The target is a cytosolic protein from Bacillota, possibly a single domain of it.

Target sequence: MGFMDMFKTHFESGERATDEVLMTHYYKNNYQQTKAGLLEVAKELDFNVAFEDDIRQELMLKRKDCEVIVTIVKINPIETTVDFTVNTAGLISFGKGKKVIQSLYQALDKRLMFKGLALNR

Starting minibinder sequence: SLLKRLAAIFRQPGVSDDEIMAEVMREMEASGEVPPEEIRRFREEWENMSPRAKARQRRRMLLAVDFAQ

Modelled complex:
């Protein structure tokens, strides 16, 4: 087990995910609307916003049990996607990373105009 | 510690992914804590990544380092 192996333990959502829970969500919202919704989700789920990077279109969210990097992609002037990369505290438990992503998407979908899952196949 | 120094490198605003990773590899080399063959293998992998893959790798590494420190 080498030093670089520490970079291999994480959960991610994405366009090519096989599990529906991990598929990218598409929203009929522009970048600023989507970011505002994510900041409200962070508040709702007790995440601290560690940084906001509008150049990379990323947010880092932290709480005691997990840390998340959020990626927002502008598809066009009125639509965006959101993806999450997650690490969780303690021993990796079955499904814990997926539950974090699921809760983030569920909260975000309530605040934004959900369009669909993994639409860029 | 190495992890603290790496975390500081990853959090720099306005620095390209290639510049971030060049600094990370230099710091890992200078520390003596990472086997040189692991660094060489990573460097080769990095050079063959698309810009999208590089951004994903940077995010994974930032998250891992920040979580571990």
């Amino acid at each position: 087990m080498g030093f670089m192996d520490m970079f291999k333990t994480h959960f991610e959502s994405g366009e090519r995910a096989t599990d529906e829970v991990l598929m990218t969500h598409y929203y009929k919202n522009n970048y600023q609307q989507t970011k505002a919704g994510l900041l409200e989700v962070a508040k709702e789920l007790d995440f601290n916003v560690a940084f906001e990077d509008d150049i990379r279109q990323e947010l880092m969210l932290k709480r005691k049990d997990c840390e998340v990097i959020v990626t927002i992609v502008k598809i066009n002037p009125i639509e965006t996607t959101v993806d999450f990369t997650v690490n969780t505290a303690g021993l990796i438990s079955f499904g814990k990373g997926k539950k974090v992503i699921q809760s983030l998407y569920q909260a975000l979908d309530k605040r934004l105009m959900f369009k669909g899952l993994a639409l860029n196949r | 510690s190495l992890l603290k120094r790496l975390a500081a490198i990853f959090r720099q605003p306005g620095v390209s992914d290639d510049e971030i990773m060049a600094e990370v590899m230099r710091e890992m080399e200078a520390s003596g804590e990472v086997p040189p063959e692991e660094i060489r293998r990573f460097r080769e992998e990095w050079e063959n990544m698309s810009p999208r893959a590089k951004a994903r790798q940077r995010r994974r590494m930032l998250l891992a380092v920040d979580f571990a420190q």

All binding outcomes here are computed from predicted structures, and nothing is measured.

Step 1 changes the binder from L to Y at position 6, in helix 1, and from R to I at position 56, in helix 4. Predicted affinity decreases sharply. In the starting design, L6 only grazes target F3, while binder R56 rests against target E12. The variant cannot be placed reliably on the target, so its contacts are unknown. Losing a positive side chain beside a glutamate may be costly, as may fitting in a bulky tyrosine. The starting design remains the baseline.

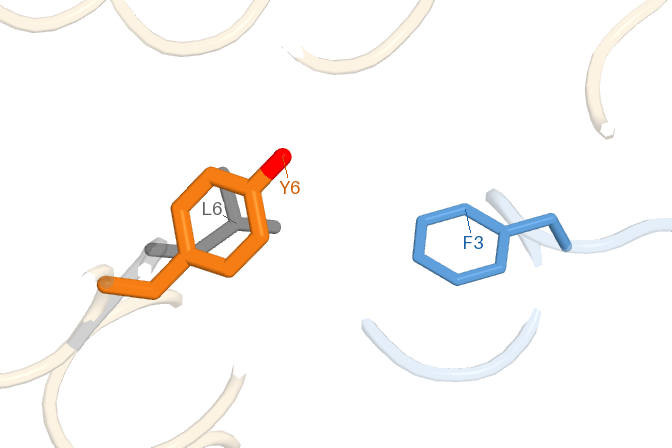
L to Y at position 6 near target F3, overlaid on the baseline pose, with the old side chain gray, the new one orange and target residues blue. Only one of the repeated predictions is pictured each time, with dashes for its possible hydrogen bonds; the description keeps to bonds found in a majority of the models.

Step 2 makes two substitutions in helix 4, R to K at position 58 and L to I at position 62. The modelled interface deteriorates severely, and both are discarded. Binder R58 forms a salt bridge with target E58 and lies against target R56 despite their like charges, while L62 touches target F51 and I69. No dependable complex emerges for the variant. Substitutions that preserve charge and hydrophobicity still alter reach and branching, which may matter here.

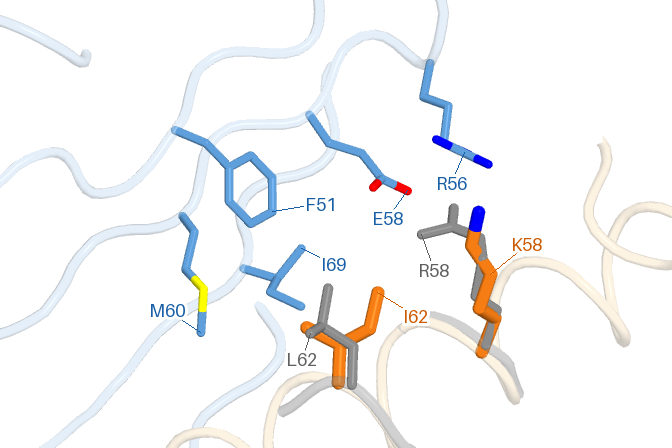
R to K at position 58 and L to I at position 62, overlaid on the baseline pose, with target F51, R56, E58, M60 and I69.

Step 3 tries L to V at position 62 alone, and predicted affinity increases. The shorter valine keeps the hydrophobic contact with target I69 but no longer reaches target F51. The contacts do not explain the gain. V62 enters the baseline.

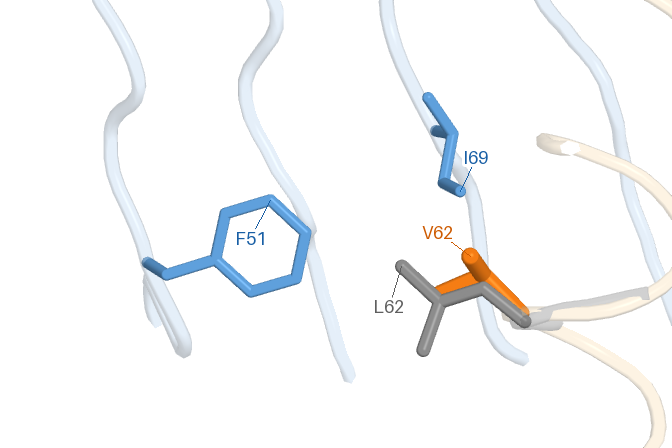
L to V at position 62, with target F51 and I69.

Step 4 substitutes P to R at position 13, in the loop after helix 1. Predicted affinity is essentially unchanged. Proline only brushes target D53 and R56, whereas arginine forms a salt bridge with the aspartate but also approaches the positive charge of target R56. Attraction and repulsion may roughly cancel. The baseline keeps proline.

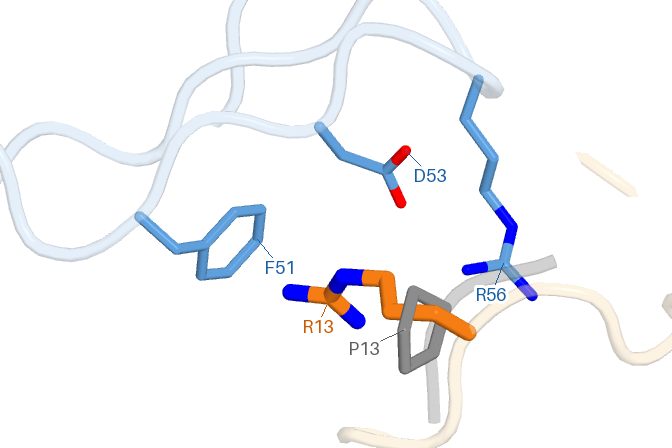
P to R at position 13, with target F51, D53 and R56.

Step 5 pairs L to F at position 2, in helix 1, with F to Y at position 67, in helix 4. The result is a large decrease in predicted affinity, so neither is kept. Binder L2 contacts target F3, and F67 lies across target E67, N87, T88 and A89. The new ring or the added hydroxyl might fit poorly, but the variant's placement is too uncertain to tell.

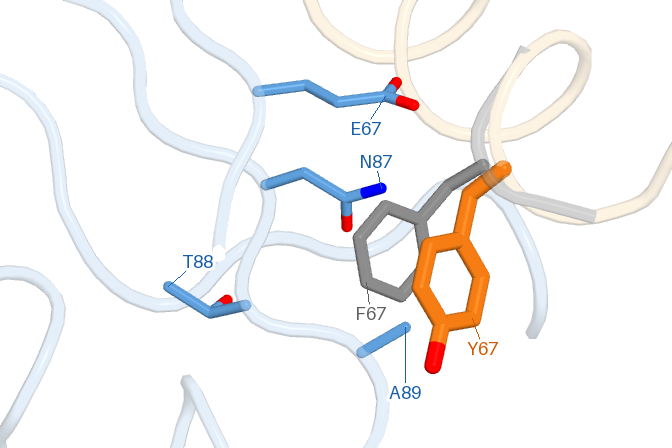
F to Y at position 67, with target E67, N87, T88 and A89.

Step 6 makes the single substitution R to V at position 58. The modelled interface deteriorates greatly, leaving no reliable binding geometry, and the baseline stands. Valine cannot replace the salt bridge to target E58 and offers less surface to target R56. Its beta-branched shape also suits helices poorly, so the arginine may support both the interface and helix 4 itself.

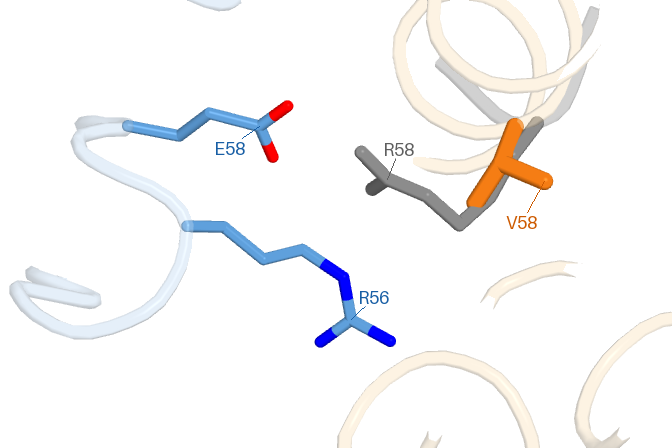
R to V at position 58, overlaid on the baseline pose, with target R56 and E58.

Step 7 introduces M to Y at position 61, in helix 4. Predicted affinity decreases steeply, and methionine stays. M61 sits against target F7, while the tyrosine variant has no trustworthy placement. A flexible, nonpolar chain probably suits this site better than a rigid ring with a polar tip.

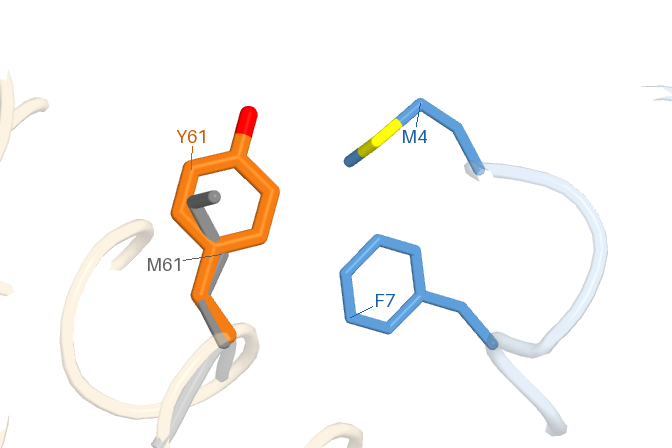
M to Y at position 61, with target M4 and F7.

Step 8 combines F to N at position 42, in helix 3, with R to K at position 59, in helix 4. The modelled interface deteriorates badly, and the pair is dropped. Binder F42 covers target M4, while R59 lies along target I69 and forms a salt bridge with target E58. The new contacts cannot be assigned. Asparagine gives up hydrophobic surface and lysine gives up the broad guanidinium group, and either loss could be responsible.

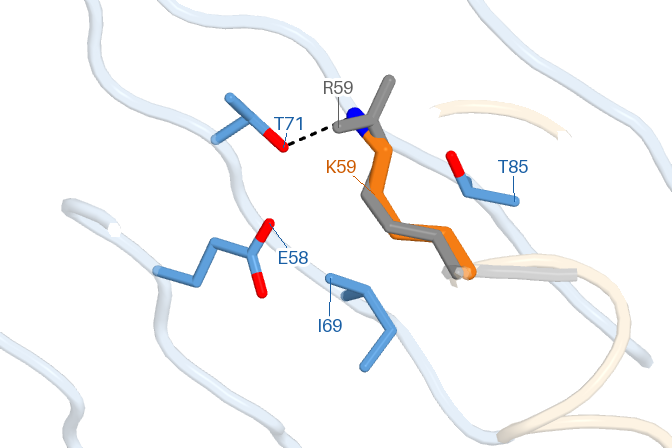
R to K at position 59, with target E58, I69, T71 and T85.

Step 9 alters helix 4 with A to R at position 55 and D to E at position 66. Predicted affinity decreases greatly, leaving the baseline as it is. Binder A55 has no persistent target contact. D66 touches target M60 and pairs with target K62, close to the negative charge of target E67. A longer acid might upset that balance, but without a credible complex the new arginine is also a suspect.

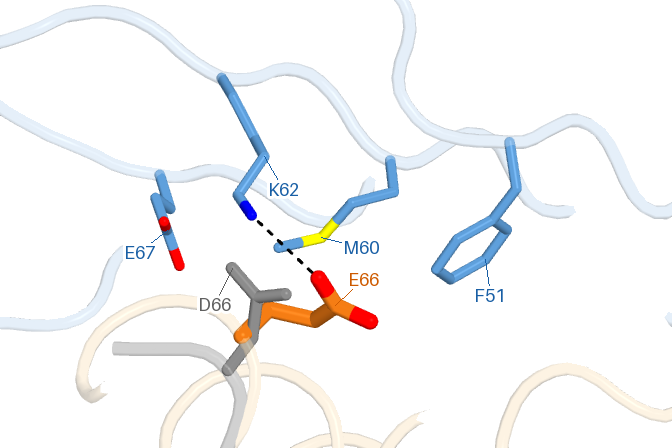
D to E at position 66, with target F51, M60, K62 and E67.

Step 10 brings V to F at position 62 and F to W at position 67. The modelled interface improves greatly. Where valine reaches only target I69, F62 spans target F51, M60 and I69, a hydrophobic patch well suited to an aromatic ring. W67 retains target E67 and A89 and exchanges target N87 and T88 for C66. Nearby, binder P13 now settles against target F51 and D53. The gain cannot be divided between the two substitutions, and both join the baseline.

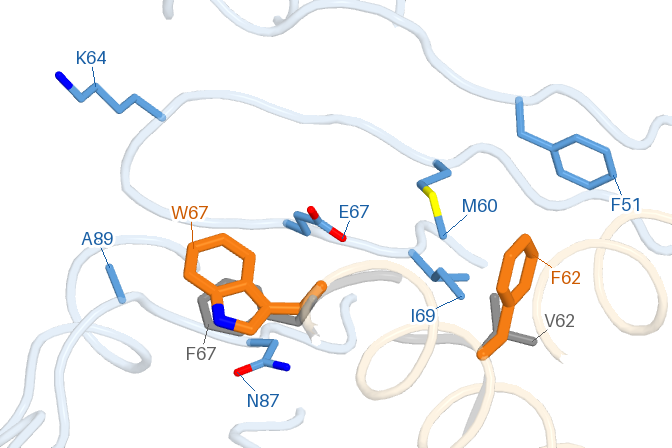
V to F at position 62 and F to W at position 67, with target F51, M60, K64, E67, I69, N87 and A89.

Step 11 makes two loop substitutions, P to R at position 13 and S to G at position 50. Predicted affinity increases, and both are carried forward. R13 keeps proline's contact with target F51 and trades target D53 for a hydrogen bond to the backbone of target E52. Binder position 50 has no lasting target contact before or after, while binder R59 gains a hydrogen bond to target T71. The contrast with step 4 could reflect the glycine or the arginine's changed surroundings, which now include F62.

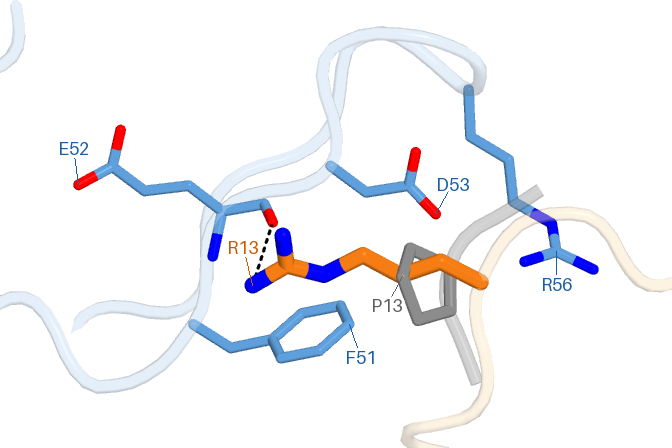
P to R at position 13, with target F51, E52, D53 and R56.

Step 12 tests W to S at position 67, and the modelled interface deteriorates. In the current baseline, tryptophan spreads over target D65, C66, E67, N87 and A89. Serine makes only a backbone hydrogen bond to target E67, which apparently cannot make up for the broad ring surface. W67 is retained.

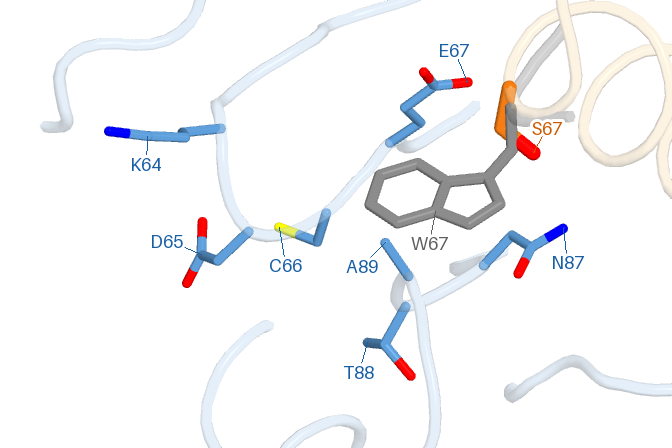
W to S at position 67, with target K64, D65, C66, E67, N87, T88 and A89.

Step 13 changes neighbors in helix 4, F to Y at position 62 and L to K at position 63. Predicted affinity decreases drastically, and neither is adopted. F62 occupies the patch around target M60, while L63 nestles against two target strands, at E67 to I69 and T85 to N87. The variant has no convincing bound arrangement. Burying a charge or a hydroxyl at these closely packed sites is a plausible cost.

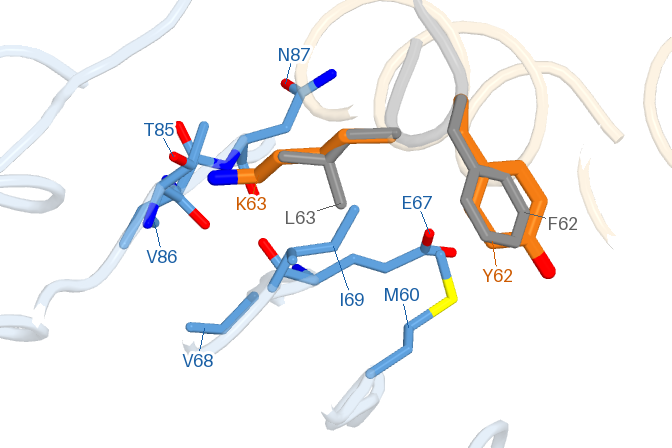
F to Y at position 62 and L to K at position 63, overlaid on the baseline pose, with target M60, E67 to I69 and T85 to N87.

Step 14 joins L to F at position 6 with M to R at position 28, in helix 2. The modelled interface deteriorates, so the baseline holds. F6 reaches target M6, whereas leucine only skims target F3. Binder M28 contacts target F3 and M4; R28 instead touches target F3 and M6 and hydrogen bonds to the target backbone at G2 and F3. Meanwhile binder L2 loses its contact with target F3, and E38 loses its hydrogen bond there. The new interactions may displace more useful ones.

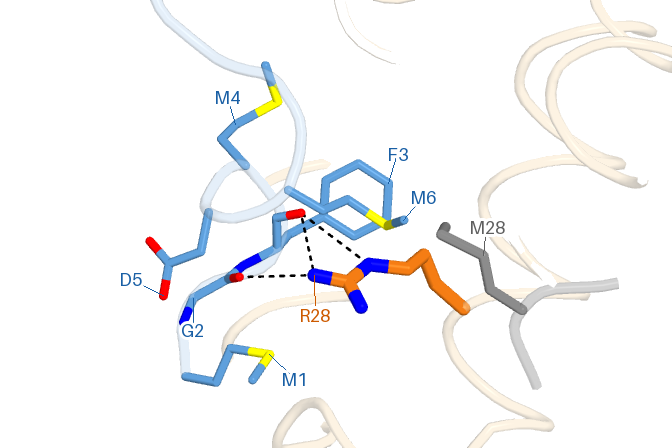
M to R at position 28, with target M1 through M6.

Step 15 applies E to Y at position 38, in helix 3, and Q to W at position 57, in helix 4. A large decrease in predicted affinity follows, and both are set aside. E38 hydrogen bonds to the backbone of target F3 and M4, probably capping the start of that helix, whereas tyrosine hardly reaches F3. W57 turns a glancing contact with target F7 into packing against target M4 and F7, but binder L2, L3 and M28 each lose a contact. The added aromatic surface seems insufficient to offset these losses.

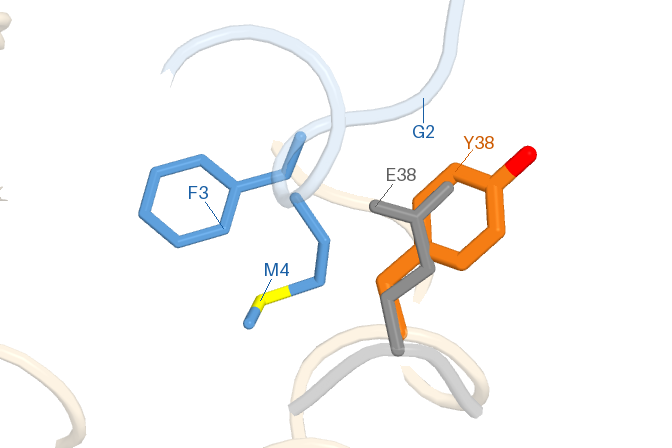
E to Y at position 38, with target G2, F3 and M4.

Step 16 makes L to H at position 63 and A to Y at position 64, both in helix 4. The modelled interface deteriorates sharply, and the baseline is unchanged. L63 lies on the target strands and A64 tucks against target M6 and F7, but the variant's position is unresolved. Histidine may be too polar for the first site, or tyrosine too large for the second.

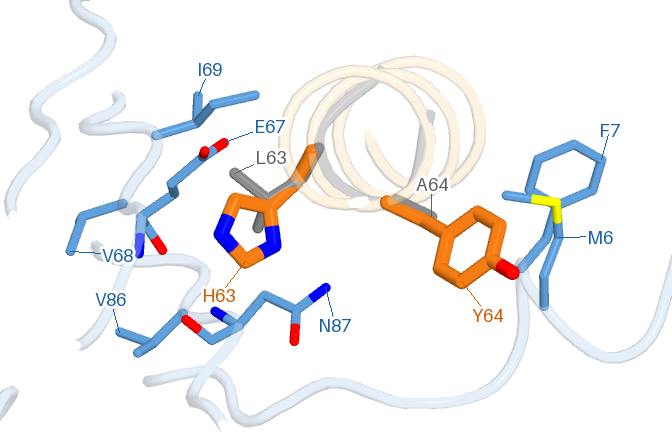
L to H at position 63 and A to Y at position 64, overlaid on the baseline pose, with target M6, F7, E67 to I69, V86 and N87.

Step 17 couples L to F at position 2 with W to F at position 67. Predicted affinity decreases, and neither is kept. F2 still meets target F3, while F67 gives up target D65 and C66 and picks up T88. Binder L3 also loses target M6, and M28 loses target M4, so either end of the binder could account for the decline.

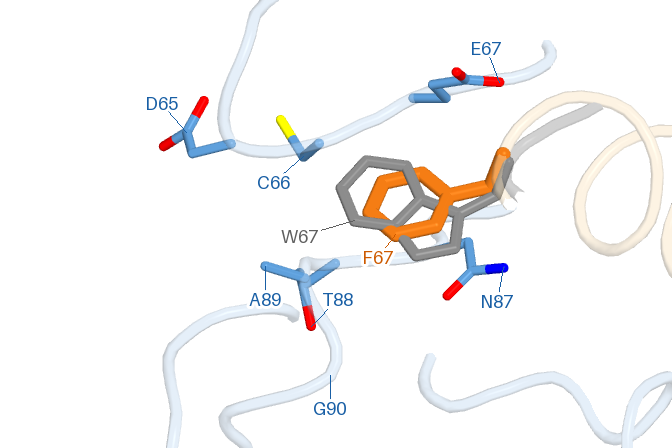
W to F at position 67, with target D65 to E67 and N87 to G90.

Step 18 tries E to D at position 38 with M to F at position 61. The modelled interface deteriorates severely, and both are rejected. The shorter aspartate keeps the hydrogen bond to the backbone of target F3 but loses the one to M4, along with packing against target G2 and M4. F61 retains target F7 and adds F3, while binder R59 loses its hydrogen bond to target T71. Reduced reach at 38, added bulk at 61, or both may be responsible.

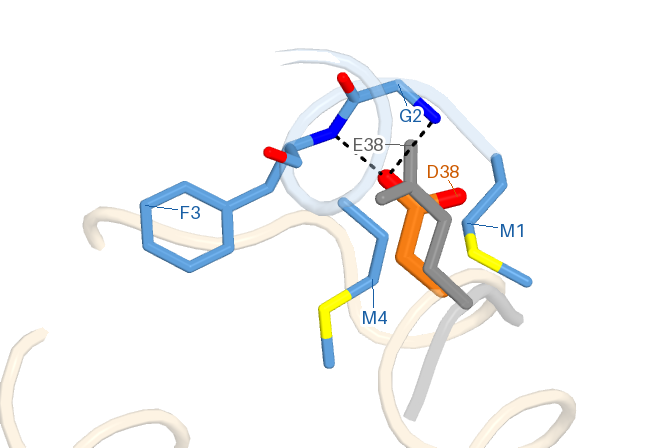
E to D at position 38, with target M1, G2, F3 and M4.

The best design overall is the baseline from step 11, carrying R13, G50, F62 and W67. Its interface is modelled with confidence, and its predicted affinity is far above that of the start.

Final sequence: SLLKRLAAIFRQRGVSDDEIMAEVMREMEASGEVPPEEIRRFREEWENMGPRAKARQRRRMFLAVDWAQ

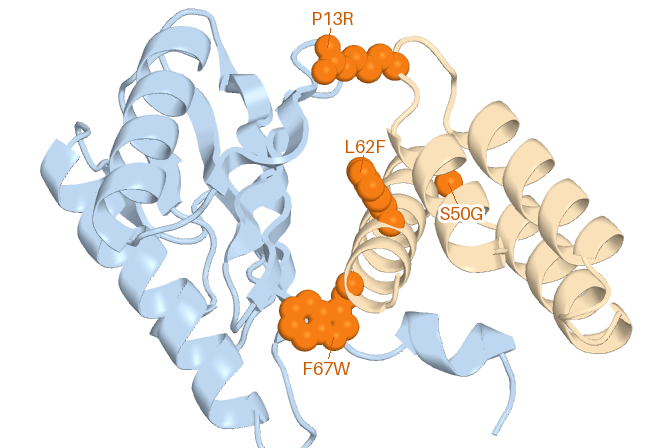
The whole final complex, with the target pale blue, the binder pale orange and side chains that differ from the start as orange spheres.

Against this target, the predictions favor an interface carried mainly by helix 4. They favor phenylalanine at 62 over target F51, M60 and I69, together with a broad tryptophan at 67 near target C66 and A89. Leucine at 63 covers the strands, while flexible M61 and small A64 meet target F7. Around this core, binder R58 and R59 pair with target E58, binder D66 pairs with target K62, and a glutamate at 38 reaches the backbone of target F3 and M4. In the loops, R13 is favored in combination with G50.

The clearest things to avoid, each tested alone, are valine at 58, tyrosine at 61 and serine at 67. Paired substitutions argue more tentatively against polar residues at 42 or 63, bulk at 2 or 64, and swaps that keep a charge but change its reach at 38, 58, 59 or 66.